# A minibinder against a Capnocytophaga Knr4/Smi1-like protein

The target is a Knr4/Smi1-like domain-containing protein from Capnocytophaga.

Target sequence: MNTHFLKEIENKLNITFPESYKKLMSEFESFCVLEYREKEIDIRNINRLSSSIDTKSGLQEWQYLQQWTQDNTHKQPKPELVKRNDSSETLPRERVANGFLFADGSDGVRLYFDIQDNMSVWEYWLDEGSVGKIANSFDELLSKSEIVEQE

Starting binder: GREEEFRRHLEEMREKFERAERLYERLKGLGDERLERLYKQLATILVLFERMFERYVFGGDPRHAGDYERDLTHYFERFLNAFEKLLKRAEELA

The two are predicted to dock like this:
């Protein structure tokens, strides 16, 4: 399995992906689903991560949260802060926007690595526009998950 | 919106899954790992589509309607591709 795309991103952003994530990404080509707390998590393959979100933005699918903060169609400024779903606190919008989106959840969530918080695992809820930390690391996410499909 | 389109996709996926189920039940005794993986893959994609479709129909934020539509389109395409592979594998095993 070729994961040179992830290496390119590591170099571009000066980050290091979790070794367990890189290992998992090298072990499937098309389809990888985890079961975490009774929910399916669809790990995006390399082709999906590198695909364009649309024909206009120039952004790739891993940059989804960056597009979310570029509200060109609503003509109102986006809030400077994003609310958390796991506390009364908020996060800077830019911190969320810089997240690396790596998976989709069956409940309409997007899972991402929070670069500013040591690549910890967070969820963005499409319906609420809120975020929450679900694991301190990808290793922790995996340890609490079962791989229910892998191709 | 595109709700009617995706509802037709769901109906098509369910019909095809019933066909896949009948093929798998007939051939599962052969113990073919690839056939089993494709069958399980179809089941998983269908669940993902159904749950995302529920969010699309009952979801609240119109700014994300396009996101749901992309997901539904993606899962439908993945399903059709996996289904064709399952049919081909079943033919090879026959």
């Amino acid at each position: 399995m070729n994961t040179h795309f992830l290496k390119e991103i590591e170099n571009k952003l000066n980050i290091t992906f979790p070794e367990s994530y890189k290992k998992l990404m090298s072990e499937f080509e098309s389809f990888c689903v985890l079961e975490y707390r009774e929910k399916e998590i669809d790990i995006r393959n390399i082709n999906r991560l590198s695909s364009s979100i649309d024909t206009k933005s120039g952004l790739q699918e891993w940059q989804y949260l960056q597009q979310w903060t570029q509200d060109n169609t609503h003509k109102q400024p986006k809030p400077e802060l994003v609310k958390r779903n796991d506390s009364s606190e908020t996060l800077p919008r830019e911190r969320v926007a810089n997240g690396f989106l790596f998976a989709d959840g069956s409940d309409g969530v997007r899972l991402y690595f929070d670069i500013q918080d040591n690549m910890s695992v967070w969820e963005y809820w499409l319906d609420e526009g809120s975020v929450g930390k679900i694991a301190n690391s990808f290793d922790e996410l995996l340890s609490k998950s079962e791989i229910v499909e892998q191709e | 919106g595109r709700e009617e389109e995706f509802r037709r996709h769901l109906e098509e996926m369910r019909e095809k899954f019933e066909r896949a189920e009948r093929l798998y039940e007939r051939l599962k005794g052969l113990g073919d790992e690839r056939l089993e993986r494709l069958y399980k893959q179809l089941a998983t994609i269908l669940v993902l589509f159904e749950r995302m479709f529920e969010r699309y129909v009952f979801g609240g934020d119109p700014r994300h309607a396009g996101d749901y539509e992309r997901d539904l389109t993606h899962y439908f395409e993945r399903f059709l591709n996996a289904f064709e592979k399952l049919l081909k594998r079943a033919e090879e095993l026959a």

Every structure and binding outcome here is predicted, and none is measured.

## Helix 2 and the target's Ser106 loop

The first mutant pairs R51Y with R55F. Binder Arg51 forms a salt bridge with target Glu40 and rests on Ser106, while binder Arg55 pairs with Asp127 and hydrogen-bonds to the Asp107 backbone. Relative to the starting design, predicted binding deteriorates sharply. No reliable complex emerges, plausibly because aromatic rings cannot replace positive charges on this acidic surface.

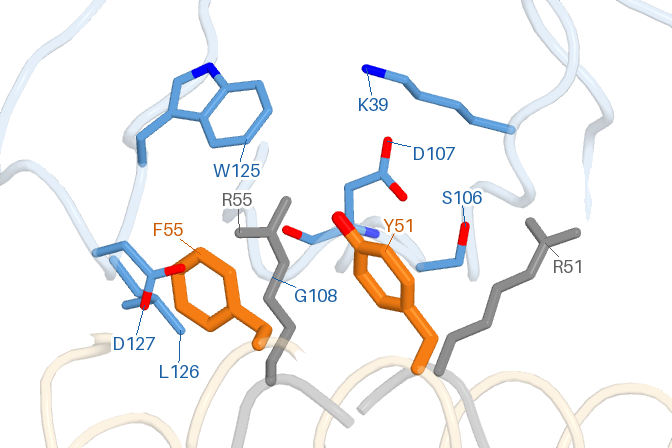
R51Y and R55F laid onto the earlier pose, with old side chains gray, new ones orange, and target residues including Ser106, Asp107 and Asp127 blue. Throughout, dashed lines are the polar contacts of just the one model drawn; the text counts only contacts that most of the models share.

Next come T44I and L48F. Binder Thr44 lies against target Phe31 and Val33, and binder Leu48 against Ser106. The predicted outlook is strongly positive, and this becomes the running best. Ile44 keeps the same partners, while Phe48 spreads across target Glu40, Asp42, Gly105 and Ser106. Isoleucine probably suits the hydrophobic patch and the ring covers more surface, though their contributions cannot be separated.

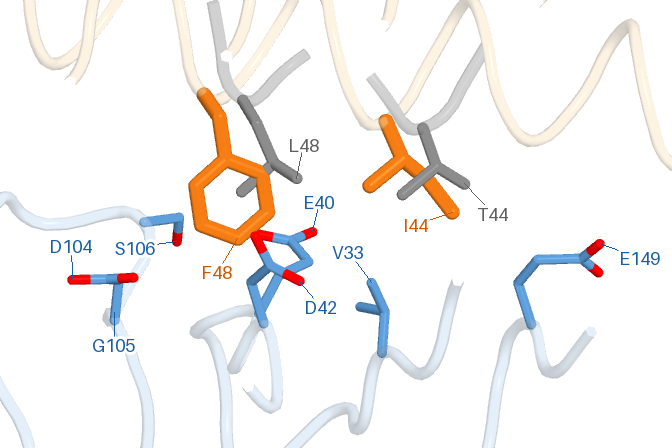
T44I and L48F beside target Val33, Glu40, Asp42, Gly105 and Ser106.

## Helix 3 and the surface around target Arg110

Y68M and R70Y move us to helix 3. Binder Tyr68 sits on target Leu126 and hydrogen-bonds to Asp127, while binder Arg70 pairs with Glu61, close to the target's like-charged Arg110. The mutations make a much poorer predicted binder than the running best, with no dependable pose. Losing the hydrogen bond and salt bridge may outweigh any relief of repulsion.

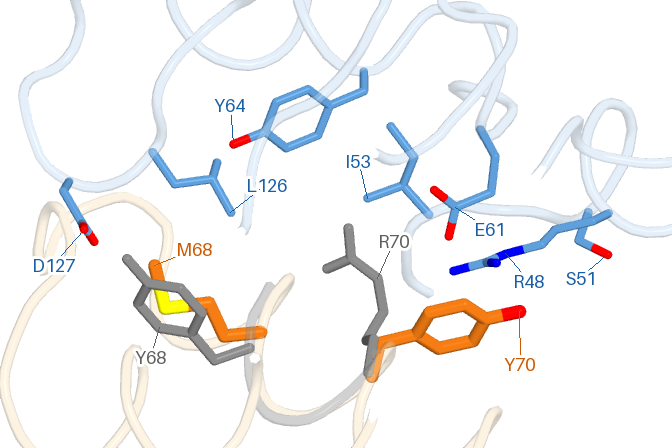
Y68M and R70Y laid onto the earlier pose, near target Glu61, Tyr64, Leu126 and Asp127.

D61N, H64N, Y68Q and D71N all introduce amides. Binder Asp61, in a loop, touches target Asp127; His64 meets target Tyr64, Trp68, Tyr124 and Leu126; Tyr68 meets target Leu126 and Asp127; and Asp71 pairs with target Arg48 and Arg110. The computed consequence for complex formation is a large loss. The binder cannot be placed reliably, and either the lost charge or the lost rings could be responsible.

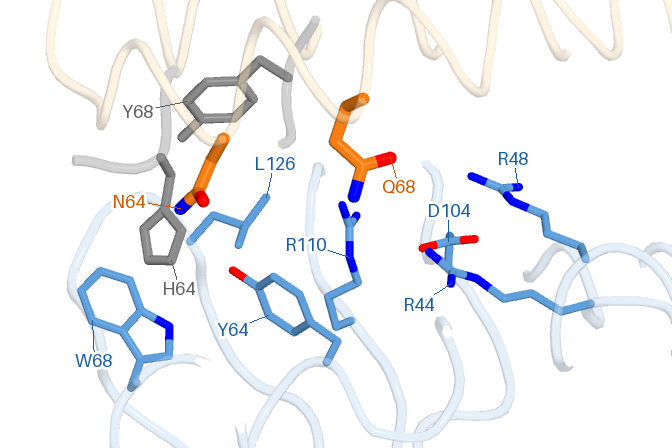
H64N and Y68Q laid onto the earlier pose, with target Tyr64, Trp68, Arg110 and Leu126.

R63K and D71E both conserve charge. Binder Arg63 leans on target Trp68, and binder Asp71 sits by its arginine partners, near target Asp104. The predicted call is reduced binding. Glu71 keeps those partners and adds target Arg44, but Lys63 makes no lasting contact, and binder His64 loses its hydrogen bond to target Tyr64. The added salt bridge apparently does not cover these losses.

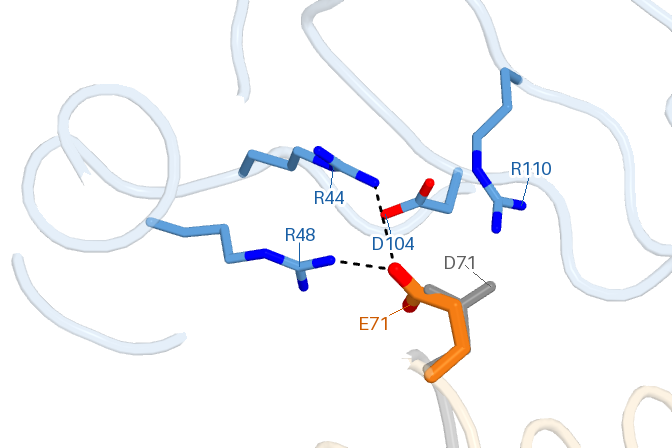
D71E among target Arg44, Arg48, Asp104 and Arg110.

## Around target Phe31 and Trp68

R37P, Q41I, R55L and R78Y span both interface helices. Binder Arg37 touches target Glu149, and binder Gln41 lies on Phe31 while hydrogen-bonding to Glu149 and Glu151. The binder's Arg55 and Arg78 pair with target Asp127 and Asp42, respectively. The set is predicted to strongly disfavor complex formation, and yields no trustworthy pose. It strips positive charge from an acid-facing surface, and proline may also distort helix 2.

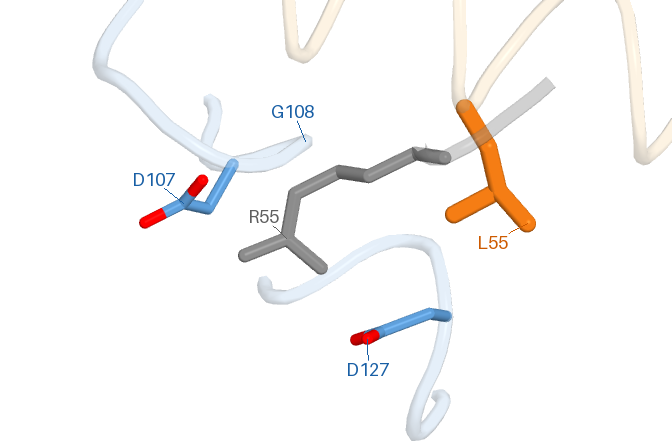
R55L beside target Asp107, Gly108 and Asp127.

Q41M and D61N alter the binder glutamine that bonds to target Glu149 and Glu151, and the loop aspartate touching target Asp127. Modelled binding falls far below the running best, with no convincing complex. Methionine cannot reproduce the glutamine's hydrogen bonds, which is a reasonable explanation, although D61N may contribute.

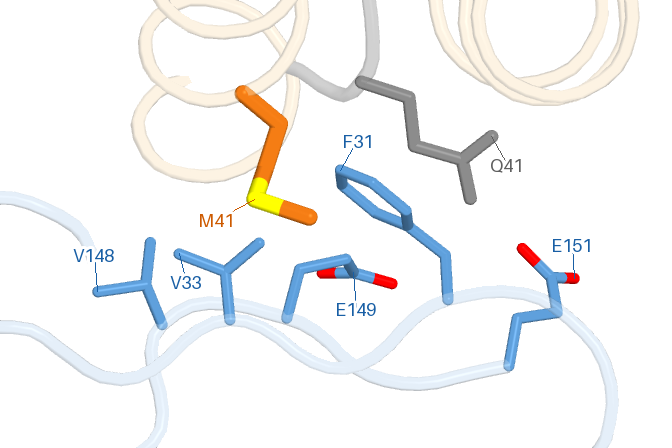
Q41M near target Phe31, Val33, Glu149 and Glu151.

R63M and R70V replace the binder arginines that contact target Trp68 and Glu61, respectively. The predicted outlook is negative. Met63 still lies on Trp68, but Val70 finds no steady partner, and binder Arg55 slips off target Gly108. The missing salt bridge to Glu61 is a likely cost.

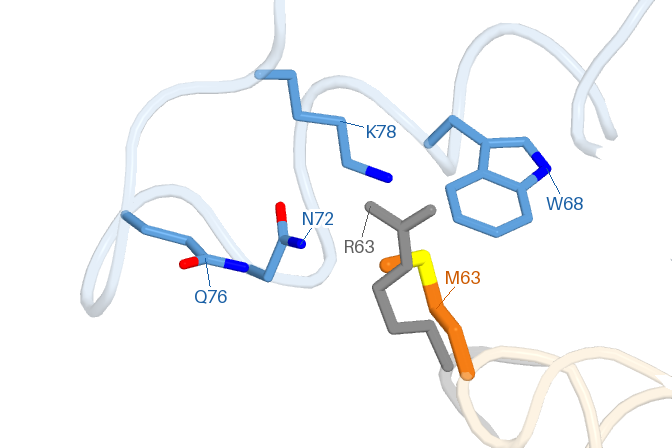
R63M with target Trp68, Asn72, Gln76 and Lys78.

The next mutant carries I44S, R51T, R63I and R78W. Binder Ile44 covers target Phe31 and Val33, Arg51 touches target Ser106, Arg63 touches target Trp68, and Arg78 meets target Phe31 and Asp42. The result is a poorer predicted binder than the running best. Ser44 and Thr51 hydrogen-bond to target Glu40 and the Ser106 backbone, respectively, Ile63 shifts to target His74, and Trp78 lies against Phe31 and Asp42. These contacts probably cannot repay the lost hydrophobic packing at 44 and salt bridge at 78.

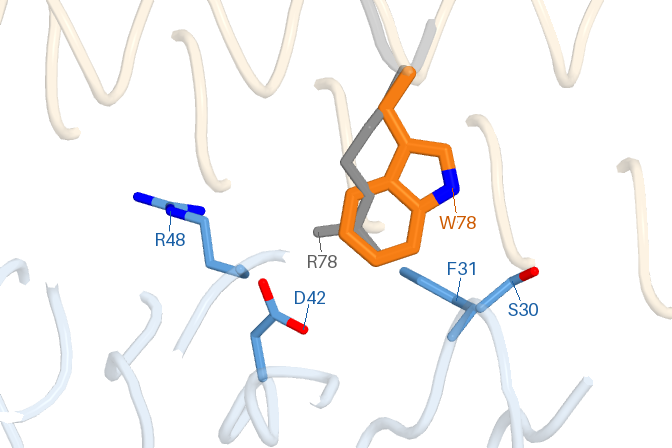
R78W beside target Ser30, Phe31, Asp42 and Arg48.

## The target's acidic strands and Leu126 loop

Now take V47R with H64A. Binder Val47 only grazes target Glu40, whereas binder His64 hydrogen-bonds to target Tyr64 and Tyr124 and contacts Trp68 and Leu126. The computed consequence is a large gain, and both mutations join the running best. Arg47 forms a salt bridge with Glu40, and Ala64 retains only Leu126. Binder Asp67 now settles on Leu126, and binder Tyr68 on target Gly108 and Asp127. The new charge pair may drive the gain, or the smaller alanine may let helix 3 sit better.

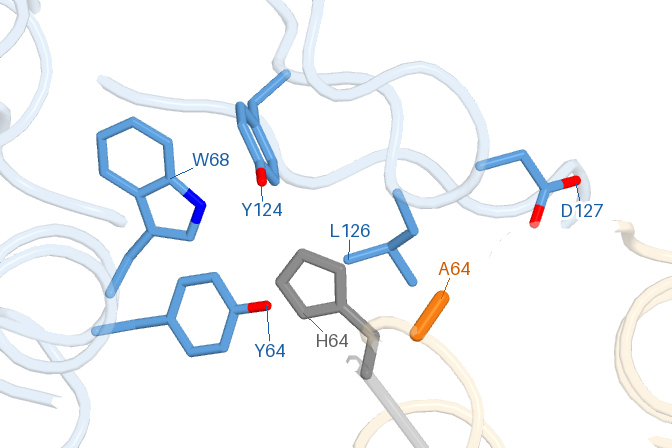
H64A with target Tyr64, Trp68, Tyr124 and Leu126.

R37K comes with D61S. Binder Arg37 lies along target Glu149 and pairs with Glu151, and binder Asp61 still touches Asp127. The predicted call is greatly reduced binding, without a reliable pose. Lysine keeps the charge but may miss the reach of the guanidinium group; the contacts do not settle the cause.

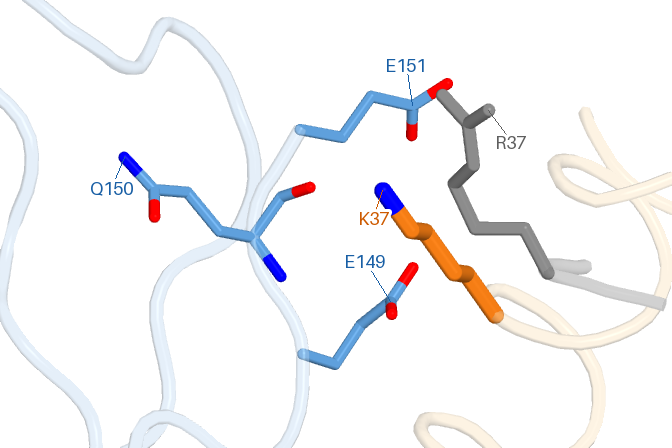
R37K laid onto the earlier pose, beside target Glu149, Gln150 and Glu151.

A43V, I44T, F48L and A64F follow. Binder Ala43 has no regular partner, Ile44 covers target Phe31 and Val33, Phe48 spans target Glu40, Asp42, Gly105 and Ser106, and Ala64 touches target Leu126. Together they are expected to disfavor complex formation heavily, and no credible pose results. Restoring the starting residues at 44 and 48 probably undoes the earlier gain, and phenylalanine at 64 may add crowding.

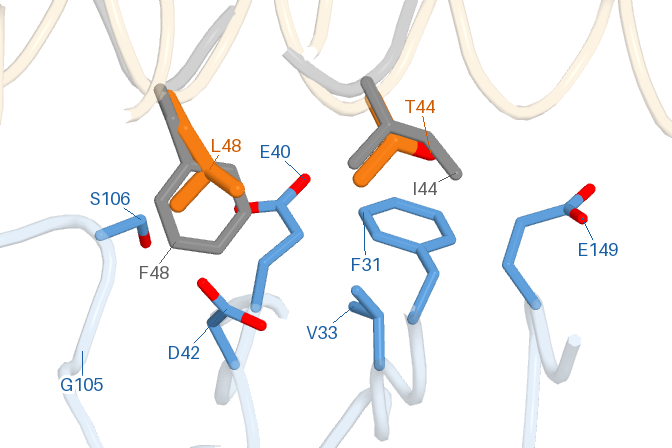
I44T and F48L near target Phe31, Val33, Glu40, Asp42 and Ser106.

Another mutant combines R19E, I45L, M52I and D61S. Binder Arg19, on helix 1, has no steady target contact; Ile45 touches target Phe31, Met52 target Ser106 and Gly108, and Asp61 target Asp127. Predicted binding improves, and all four enter the running best. Glu19 stays out of contact, Leu45 and Ser61 keep the old partners, and Ile52 merely brushes the Ser106 loop. Binder Asp67 gains a salt bridge to target Arg110, which may help, but the contacts offer no clear explanation. Since serine at 61 is tolerated here, R37K looks the likelier cause of the earlier loss.

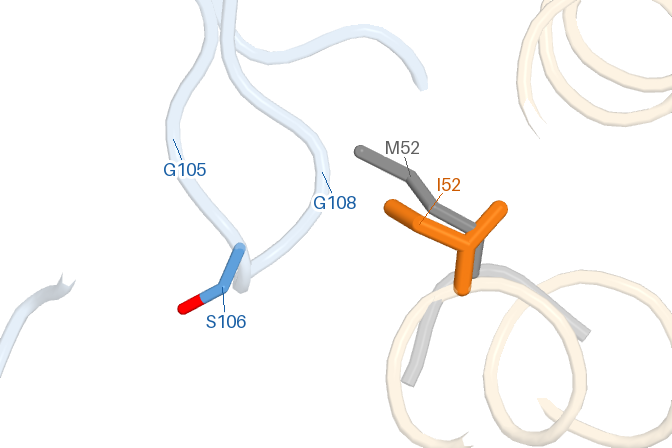
M52I beside target Gly105, Ser106 and Gly108.

## The surface around target Asp42

I44T and F48H make helix 2 more polar. Binder Ile44 now contacts target Phe31, Val33, Val148 and Glu149, and binder Phe48 covers Val33, Glu40, Asp42 and Ser106. The predicted outlook is strongly negative. Thr44 keeps only Phe31, His48 touches and hydrogen-bonds to Glu40 alone, and binder Arg37 loses its salt bridge to Glu149. Broad packing seems to matter more here than an added hydrogen bond.

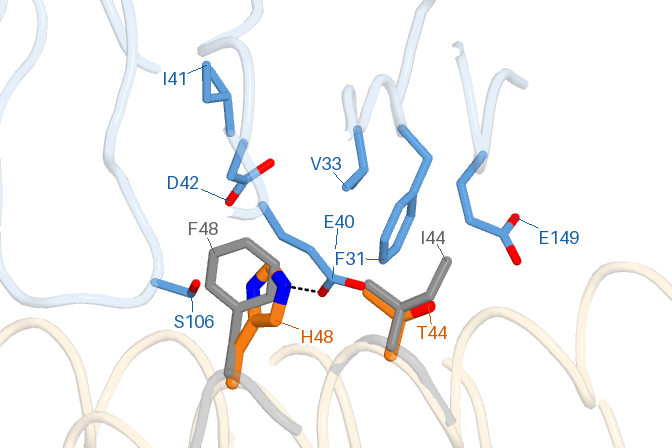
I44T and F48H with target Phe31, Val33, Glu40, Asp42 and Glu149.

D71Y and H74R return to helix 3, where binder Asp71 pairs with target Arg110 and binder His74 hydrogen-bonds to target Arg48. They make a far poorer predicted binder than the running best, with no well-defined complex. Removing an acid and adding a base probably sits badly with these target arginines.

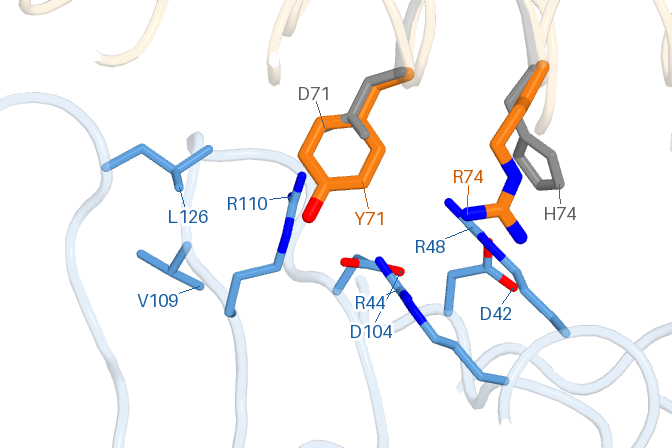
D71Y and H74R laid onto the earlier pose, near target Arg44, Arg48, Asp104 and Arg110.

F48Y and R78Y change the binder ring covering target Val33, Glu40, Asp42 and Ser106, and the binder arginine paired with Asp42. The computed consequence for complex formation is a loss. Tyr48 hydrogen-bonds to the target backbone from Asp104 to Ser106 but leaves Val33. Tyr78 lies on target Phe31, which binder Ile44 no longer touches. The lost salt bridge and disturbed packing may outweigh the new hydrogen bonds.

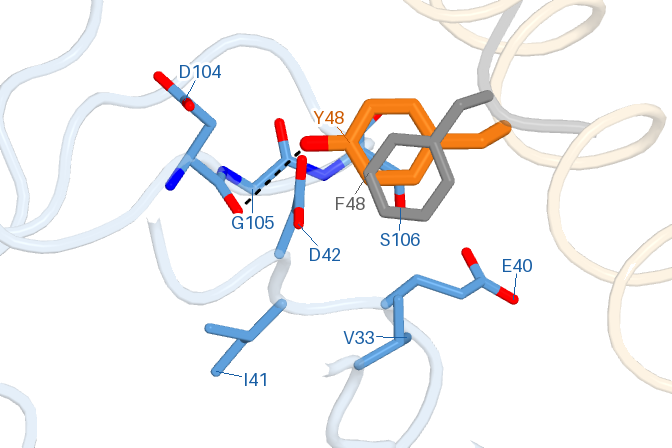
F48Y beside target Glu40, Asp42, Asp104, Gly105 and Ser106.

## The whole interface

The best design carries R19E, T44I, I45L, V47R, L48F, M52I, D61S and H64A. It is predicted to bind far better than the start, with a confidently modelled interface.

Final binder: GREEEFRRHLEEMREKFEEAERLYERLKGLGDERLERLYKQLAILLRFFERIFERYVFGGSPRAAGDYERDLTHYFERFLNAFEKLLKRAEELA

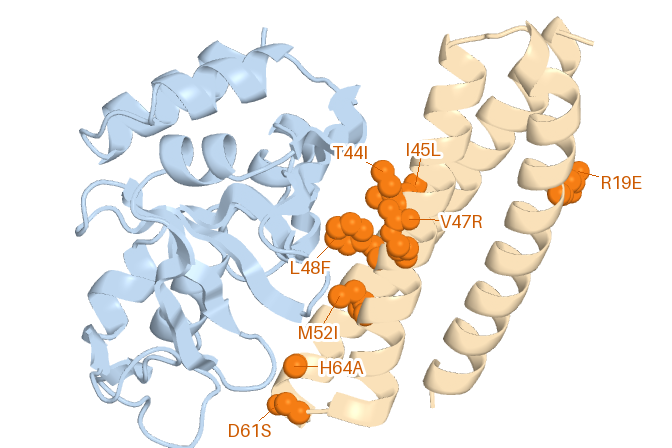
The final complex, with the target pale blue, the binder pale orange, and side chains that differ from the start as orange spheres.

The predictions favor a hydrophobic center on helix 2, with Ile44 and Leu45 against the target's Phe31 patch and Phe48 reaching from target Val33 to Ser106. Around it, they favor binder arginines facing target acids: 34 and 37 toward Glu151 and Glu149, 47 toward Glu40, 55 toward Asp127, and 78, from helix 3, toward Asp42. Binder Gln41 adds hydrogen bonds to Glu149 and Glu151.

Elsewhere on helix 3, the favored pattern is Asp67 and Asp71 facing target Arg110, His74 against target Arg48, and a small residue at 64 beside target Leu126. Binder Tyr68 and Tyr75 hydrogen-bond to target Asp127 and Asp42, respectively.

Because every mutant combines mutations, these assignments to single positions remain inferences. Taken together, the predictions argue against smaller or more polar residues at 44 and 48, against neutralizing Asp71, and against trading salt-bridging arginines for aromatic or aliphatic side chains.